# Design review: an antibody Fv against a Nitrososphaerota PPOX class F420-dependent oxidoreductase

Target sequence: MSADIRQFNDARYINLETFKKNGKSVFTPVWFVIENSFIFVVTRAVTGKVKRVRNNPNVRIVPSGFRGEPKGTWIGGIAEILNPADSTRIMHLRNRKYGLQAKLASLLTMRKGKYVVLSIKVI

Starting Fv: VH: EVQLQQSGAELVRPGASVKLSCTTSGFSFLLSLIHWVKQRPEQGLEWIGRLLVLNRDAKYDPKFQGKATITVDTSSNTAYLHLSSLTSEDTAVYYCDGRTLFDNNIYWGPGTSVTVSS VL: DIVMTQSPSSLTVTTGEKVTMTCKSSQSLYSEYLVEQLLTWYQQKPGQSPKLLIYWGDERLSGVPDRFTGSGSGTDFTLSISGVQAEDLAVYYCQNDGDNTNTFGAGTKLELK

Co-folded model of the target and the binder:
């Protein structure tokens, strides 16, 4: 595991920076898991962060508090939408990390469509 | 610290209504899920219903449809259980439990005793 | 409607023994959406409110002793206590953790000889 990704090992949240077509930043506090030196974010398919990643896969991430306050060093990454065949495994990892918080989050958002998983390779 | 405080014991007559309260502290009430649970003397737990506070989405056990209504007041971080047309079958302790987006637990109130006596 | 059936209704044991109790649901509790078994176990000691022990069939809440083990899937679930302690005297309830219904089992009472 690279030194850059080590700062995420004890973190519960990240702040995800994605970019609009005009280059402006959007910061989104999100849940994440780590596997094999990749960072994964489970989110709804119909969200701004997913639309922005489809348009521009360059992202930045930092360990954060629940509301996004940075608790480390921003690093760059390349985000892509994970193959659906692998998404179930990542959702299980997310559920193990967040437990009953994940159930409540699903109630707050479940009726809004399907999940996708963003896979972030650190650069 | 998370705390759920419940209103005091109620002694009521058959046919009356009662409104029980569950006040939360140390708890993101807006992003929470509140359950109400009934326990008759020396008997098991019965699920009454639950409310997702953000959108006030309530679900009830069919046996409590028309008997129980869950409401909230977000300005006071308080959930309420309204019980109508009380009978001796409604004599019980009523618990609230709370679940929040910020941690991995289910928090229980101390219960409110309701006695329906003629 | 989901019916939750617990057995046995009561157990009498000696300190240090292993106990096992079961919870059976009338429908599968597996969520394809969450990829989890939506079954919760609670402990209720005399005169106290219930406390969460295990969620999703087998996930022990932080702070719960490792002598408590949940297992099972689909419709059949088990709570085991290895090396029962005096403080484990309680009624144990299972509950389905569904989106629309959250039915409790009738409980299993654990008593000490």
């Amino acid at each position: 595991m690279s030194a850059d990704i080590r700062q995420f090992n004890d973190a519960r949240y990240i702040n995800l920076e994605t970019f609009k077509k005009n280059g402006k930043s959007v910061f989104t506090p999100v849940w994440f898991v780590i596997e094999n030196s990749f960072i994964f974010v489970v989110t709804r398919a119909v969200t701004g962060k997913v639309k922005r990643v489809r348009n521009n896969p360059n992202v930045r991430i930092v360990p954060s508090g629940f509301r996004g306050e940075p608790k480390g060093t921003w690093i760059g990454g390349i985000a892509e939408i994970l193959n659906p065949a692998d998404s179930t495994r990542i959702m299980h990892l997310r559920n193990r990390k967040y437990g009953l918080q994940a159930k409540l989050a699903s109630l707050l958002t479940m009726r809004k469509g399907k999940y996708v998983v963003l896979s972030i390779k650190v650069i | 610290e998370v705390q759920l405080q419940q209103s005091g014991a109620e002694l009521v007559r058959p046919g009356a209504s009662v409104k029980l309260s569950c006040t939360t502290s140390g708890f993101s009430f807006l992003l929470s899920l509140i359950h109400w649970v009934k326990q008759r003397p020396e008997q098991g737990l019965e699920w009454i219903g639950r409310l997702l506070v953000l959108n006030r989405d309530a679900k009830y056990d069919p046996k409590f449809q028309g008997k129980a209504t869950i409401t909230v007041d977000t300005s006071s971080n308080t959930a309420y259980l309204h019980l109508s047309s009380l009978t001796s079958e409604d004599t019980a302790v009523y618990y609230c439990d709370g679940r929040t987006l910020f941690d991995n637990n289910i928090y229980w109130g101390p219960g409110t005793s309701v006695t329906v006596s003629s | 409607d989901i019916v939750m059936t617990q057995s046995p209704s009561s157990l009498t044991v000696t300190t240090g023994e292993k106990v096992t109790m079961t919870c059976k649901s009338s429908q599968s509790l597996y969520s394809e959406y969450l990829v989890e078994q939506l079954l919760t176990w609670y402990q209720q000691k005399p005169g106290q409110s219930p406390k969460l022990l295990i969620y999703w069939g087998d996930e022990r809440l932080s702070g719960v002793p490792d002598r408590f083990t949940g297992s099972g899937s689909g419709t059949d679930f088990t709570l085991s206590i290895s090396g029962v302690q005096a403080e484990d005297l309680a009624v144990y309830y299972c509950q389905n953790d569904g989106d629309n219904t959250n039915t409790f089992g009738a409980g299993t009472k654990l008593e000490l000889k």

The site on the oxidoreductase centred on a largely helical stretch from Asn95 to Leu108, presenting leucines 100, 104, 107 and 108 along with Lys103. Target Trp31, Arg44, Phe66 and Tyr115 also met the Fv. Numbering is sequential along each chain, not by an antibody scheme.

All structures and binding outcomes here were computed, and none was measured. Each mutant was compared with the reference, the best design up to that point.

## Heavy-chain Thr100Ser

Heavy-chain Thr100, in CDR-H3, grazed target Gln101 and Leu104. With serine installed, the Fv was predicted to be an equivalent binder, and the swap was not kept. Serine grazed the same pair, suggesting that threonine's methyl group contributed little.

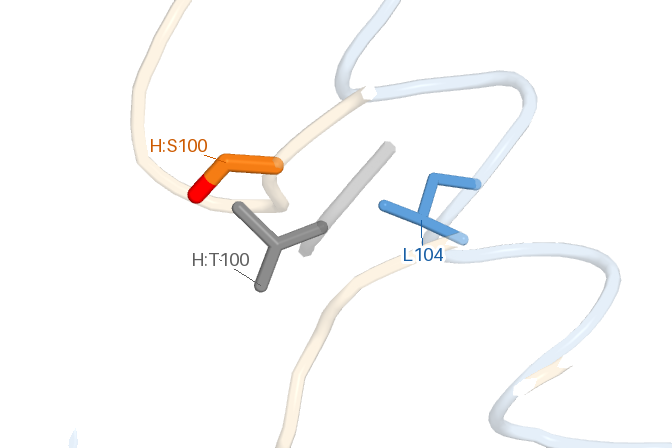
Heavy-chain Thr100Ser beside target Leu104, with the old side chain gray, the new one orange and the target blue. These views use one predicted model apiece and draw its polar contacts as dashes; the text follows the consensus of the predictions, so the two can differ.

## Heavy-chain Phe102Trp

Heavy-chain Phe102, in CDR-H3, rested against target Phe66. What tryptophan did to predicted binding was leave it about as it was, so phenylalanine stayed. The larger ring still met Phe66, and its backbone gained a hydrogen bond to target Tyr13. Either aromatic apparently sufficed.

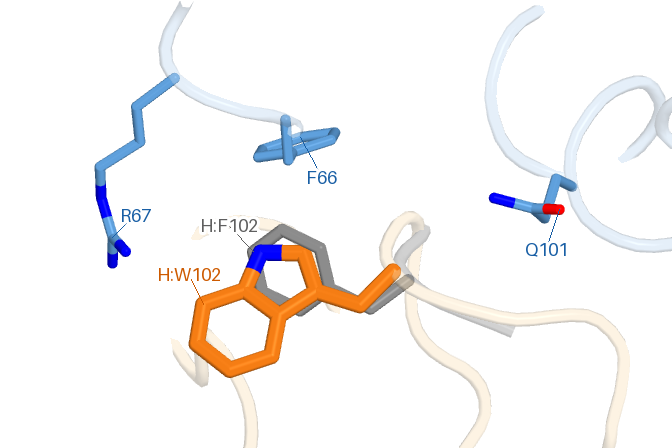
Heavy-chain Phe102Trp with target Phe66, Arg67 and Gln101.

## Heavy-chain Leu30Gly

Heavy-chain Leu30, in CDR-H1, had no lasting contact with the target. Once glycine was introduced, the modelled binding became neither tighter nor weaker, and the reference stood. Glycine made no steady contact either, which probably explains the indifference.

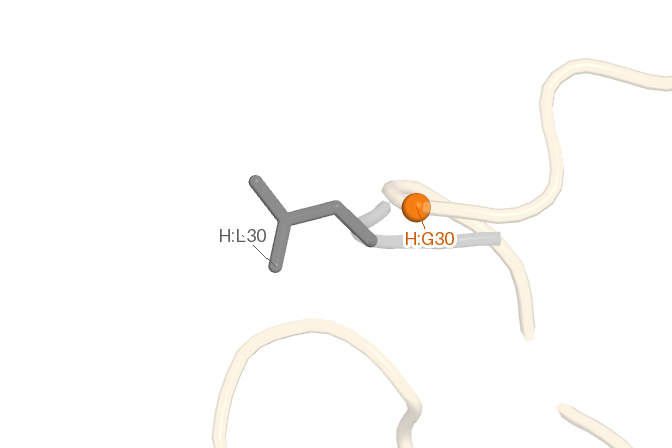
Heavy-chain Leu30Gly, with no target residue near enough to draw.

## Heavy-chain Asn55Tyr

Heavy-chain Asn55, in CDR-H2, lacked a steady partner on the target. The consequence of swapping it for tyrosine was that predicted binding improved, and this mutant became the reference.

Tyrosine lay against target Leu108 and Arg111 and hydrogen-bonded to the Leu108 backbone. Heavy-chain Asn104 gained a hydrogen bond to the target Gln101 backbone, while heavy-chain Leu101 lost target Trp31 and Phe66. Extra nonpolar surface near the end of the leucine-rich helix may have helped.

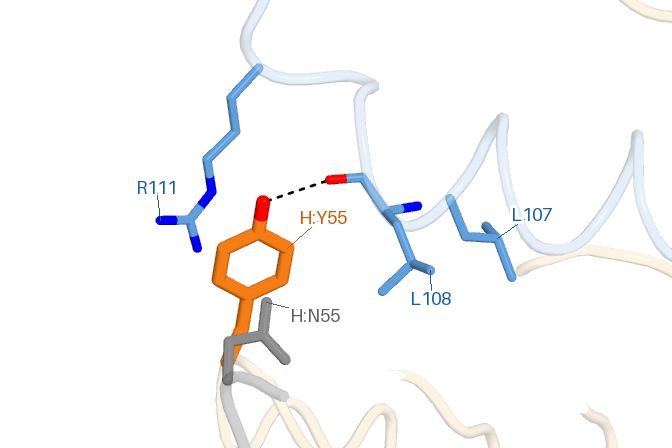
Heavy-chain Asn55Tyr with target Leu107, Leu108 and Arg111.

## Heavy-chain Asn104Gly

Heavy-chain Asn104, in CDR-H3, hydrogen-bonded to the backbone of target Tyr98, Leu100 and Gln101. The mutant carrying glycine matched the reference in computed binding and was set aside.

Glycine only brushed target Leu100 and Gln101. However, heavy-chain Leu101 regained target Trp31, and the heavy-chain Phe102 backbone formed a hydrogen bond to target Gln101. These gains may have offset the lost bonds.

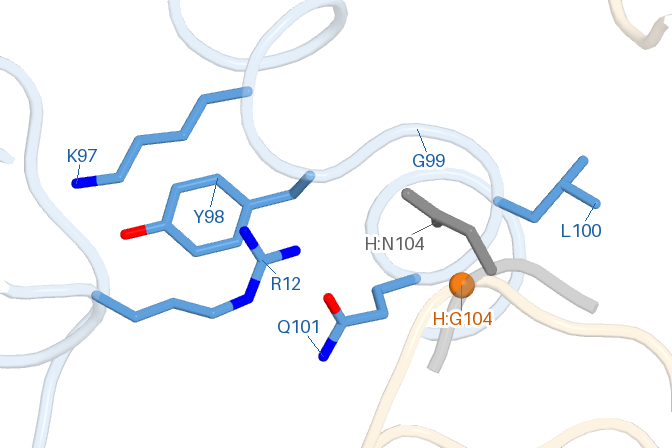
Heavy-chain Asn104Gly with target Tyr98, Gly99, Leu100 and Gln101.

## Light-chain Tyr55Arg

Light-chain Tyr55, a framework residue, covered target Gly99 and Leu100. The thing to know about arginine here is that it weakened the predicted interaction, so tyrosine was retained.

Arginine reached Leu100 but not Gly99. Elsewhere, heavy-chain Tyr55 lost target Arg111, and light-chain Tyr33 gained target Ser106. A flexible, charged side chain was probably a poor substitute for a flat ring over the backbone that glycine leaves exposed.

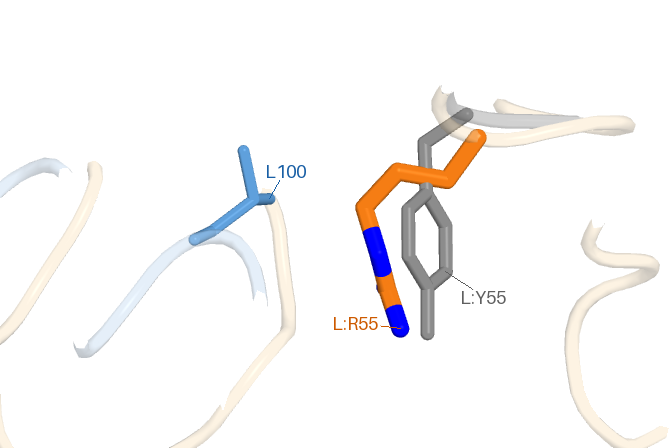
Light-chain Tyr55Arg beside target Leu100, with the old binder overlaid on the new pose.

## Light-chain Tyr33Trp

Light-chain Tyr33, in CDR-L1, leaned on target Tyr115. With tryptophan installed, the Fv was expected to bind about equally well, and the reference was unchanged. The new ring met target Ser106 instead, and the light-chain Val35 backbone gained a hydrogen bond to target His92. This looked like an even exchange of contacts.

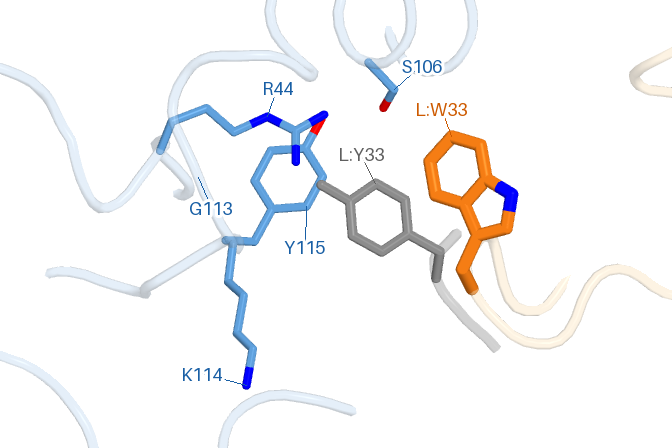
Light-chain Tyr33Trp with target Arg44, Ser106 and Tyr115.

## Heavy-chain Tyr55Leu

Heavy-chain Tyr55 touched target Leu108 and Arg111 and hydrogen-bonded to the Leu108 backbone. What leucine did to predicted binding was strengthen it, making this mutant the reference.

Leucine only skimmed target Leu107 and Leu108. Heavy-chain Leu101 recovered target Trp31, and light-chain Glu36 gained a hydrogen bond to target Asn95, while heavy-chain Asn104 lost its bond to target Gln101. Tyrosine's hydrogen bond was evidently dispensable. Leucine's own contacts did not explain the gain, though a smaller nonpolar residue may have let other loops settle better.

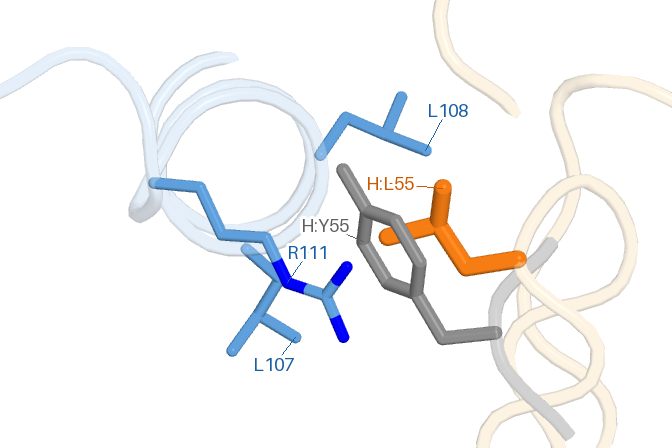
Heavy-chain Tyr55Leu with target Leu107, Leu108 and Arg111.

## Heavy-chain Leu52Ile + light-chain Tyr55Gln

Heavy-chain Leu52, in CDR-H2, spanned target Leu107 and Leu108, while light-chain Tyr55 covered target Gly99 and Leu100. Once isoleucine and glutamine were introduced, the Fv became a far weaker binder in the prediction, and both were dropped.

Isoleucine held only Leu107. Glutamine touched Gly99 and hydrogen-bonded to the Leu100 backbone instead of packing against that residue. Neighbouring contacts also shifted: light-chain Leu34 lost target Lys103, and light-chain Glu36 traded its hydrogen bond to target Asn95 for a salt bridge with target Arg96. Poorer coverage of two target leucines was a plausible cause, but neither swap was tested alone.

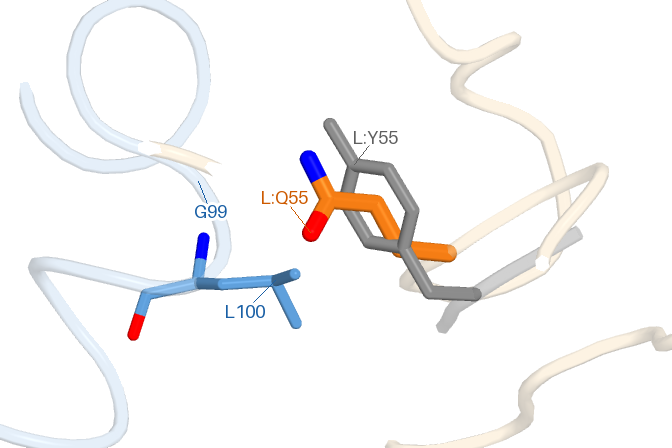
Light-chain Tyr55Gln with target Gly99 and Leu100.

## Light-chain Tyr33Glu + Asp58Tyr

Light-chain Tyr33 by now made only glancing contact with target Met91, Lys103, Ser106 and Tyr115. Light-chain Asp58, in CDR-L2, had no steady contact. The consequence of Tyr33Glu + Asp58Tyr was better computed binding, and both swaps entered the reference.

Glutamate formed a salt bridge with target Arg44, hydrogen-bonded to Ser106 and lay against Tyr115. Light-chain Leu34 also gained target Ser106, whereas light-chain Tyr58 found no stable partner. Pairing a carboxylate with arginine made chemical sense, but the gain could not be assigned to either swap.

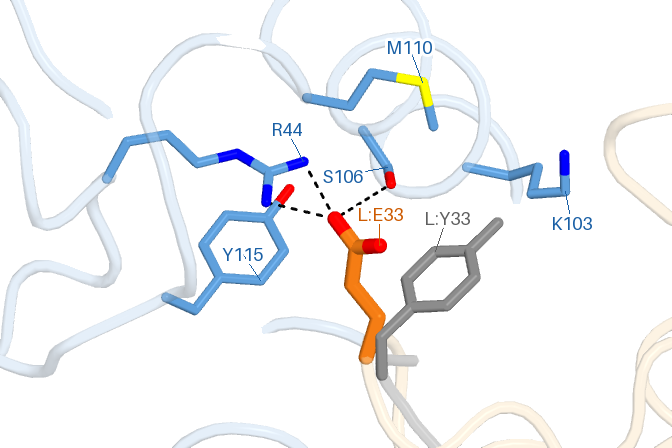
Light-chain Tyr33Glu with target Arg44, Lys103, Ser106 and Tyr115.

## Light-chain Tyr55Phe

Light-chain Tyr55 still sat over target Gly99 and Leu100. The mutant carrying phenylalanine matched the reference in predicted binding and was not adopted. Both contacts survived, suggesting that the ring mattered more than the hydroxyl, consistent with the arginine and glutamine mutants.

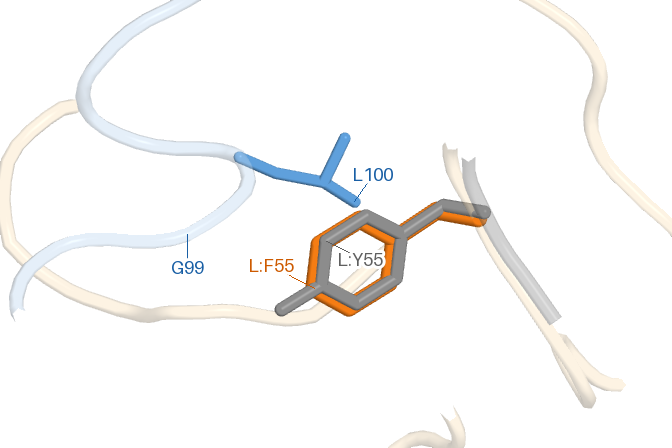
Light-chain Tyr55Phe with target Gly99 and Leu100.

## Heavy-chain Leu55Ile

Heavy-chain Leu55 lightly touched target Leu107, Leu108 and Arg111. The thing to know about isoleucine here is that it left the modelled interaction much the same, so leucine stayed. Isoleucine had no persistent contact, implying that those light touches were worth little.

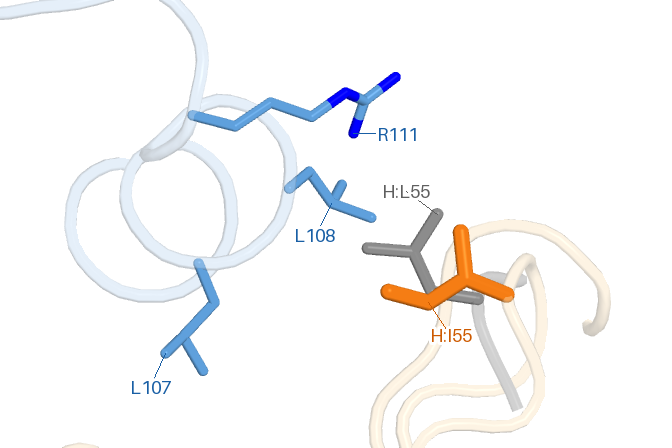
Heavy-chain Leu55Ile with target Leu107, Leu108 and Arg111.

## Light-chain Glu33Ile

Light-chain Glu33 paired with target Arg44, hydrogen-bonded to Ser106 and touched Tyr115. With isoleucine installed, the Fv was predicted to be an equivalent binder, and glutamate was kept.

Only the Tyr115 contact remained, so the salt bridge appeared unnecessary. Nonpolar packing may have compensated, or light-chain Asp58Tyr may have contributed to the earlier gain.

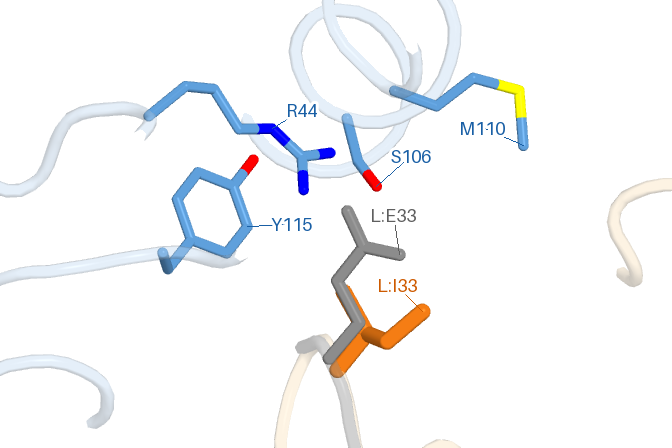
Light-chain Glu33Ile with target Arg44, Ser106, Met110 and Tyr115.

## Heavy-chain Ile106Val

Heavy-chain Ile106, in CDR-H3, pressed against target Leu100. What valine did to computed binding was leave it about level, and the swap was not carried forward. Valine scarcely reached Leu100, and light-chain Trp56 also lost that contact. Some loosening seemed tolerable, perhaps because light-chain Tyr55 still covered this leucine.

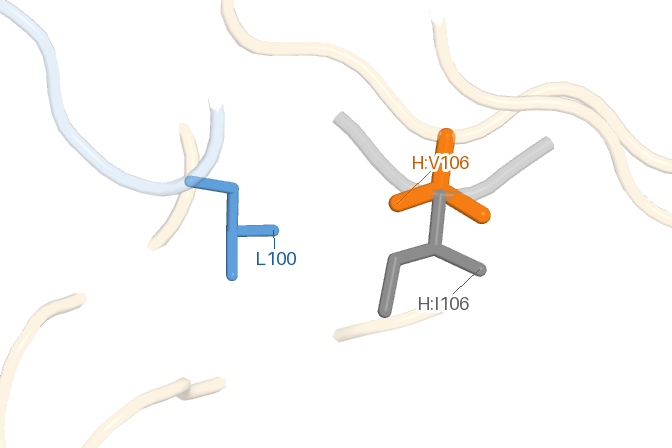
Heavy-chain Ile106Val beside target Leu100.

## Heavy-chain Asp103Glu

Heavy-chain Asp103, in CDR-H3, just reached target Gln101. Once glutamate was introduced, predicted binding became neither tighter nor weaker, and aspartate remained. The contact stayed marginal, so a longer side chain of the same charge apparently offered nothing new.

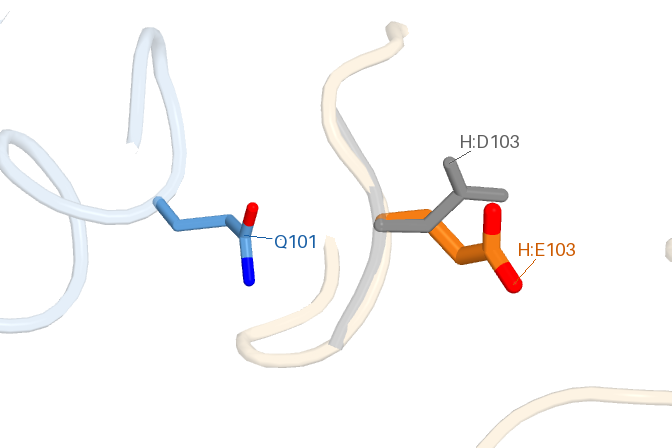
Heavy-chain Asp103Glu beside target Gln101.

## Heavy-chain Asn55Leu + light-chain Tyr33Glu + Asp58Tyr

The best design carried these three swaps, with the heavy-chain leucine reached by way of tyrosine. It was predicted to bind far better than the starting Fv, and its interface was modelled with confidence.

Final Fv: VH: EVQLQQSGAELVRPGASVKLSCTTSGFSFLLSLIHWVKQRPEQGLEWIGRLLVLLRDAKYDPKFQGKATITVDTSSNTAYLHLSSLTSEDTAVYYCDGRTLFDNNIYWGPGTSVTVSS VL: DIVMTQSPSSLTVTTGEKVTMTCKSSQSLYSEELVEQLLTWYQQKPGQSPKLLIYWGYERLSGVPDRFTGSGSGTDFTLSISGVQAEDLAVYYCQNDGDNTNTFGAGTKLELK

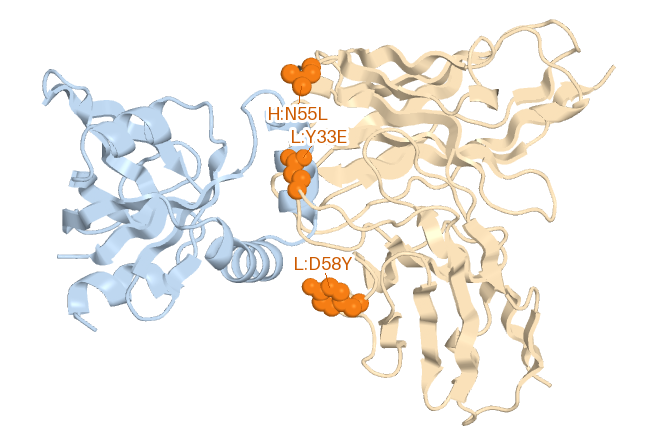
The final complex, with the target pale blue, the Fv pale orange and the side chains that differ from the start as orange spheres.

## What this target wants from a binder

The predictions favored nonpolar cover for the target's helical leucines. Heavy-chain Leu33, Leu52, Leu54 and Leu101 covered target Leu104, Leu107 and Leu108 between them, while light-chain Tyr55 and Trp56 lay over target Gly99 and Leu100. An aromatic at heavy-chain 102 met target Phe66. Light-chain Asp99 paired with target Lys103, and light-chain Glu36 hydrogen-bonded to target Asn95, though neither was varied.

Among the varied positions, the predictions favored tyrosine or phenylalanine at light-chain 55, and leucine or isoleucine at heavy-chain 55. Glutamate or isoleucine served at light-chain 33, alongside light-chain Tyr58. Individual hydrogen bonds and salt bridges were unreliable guides to improvement. The change to avoid was replacing the light-chain 55 ring with arginine, or with glutamine together with heavy-chain Leu52Ile.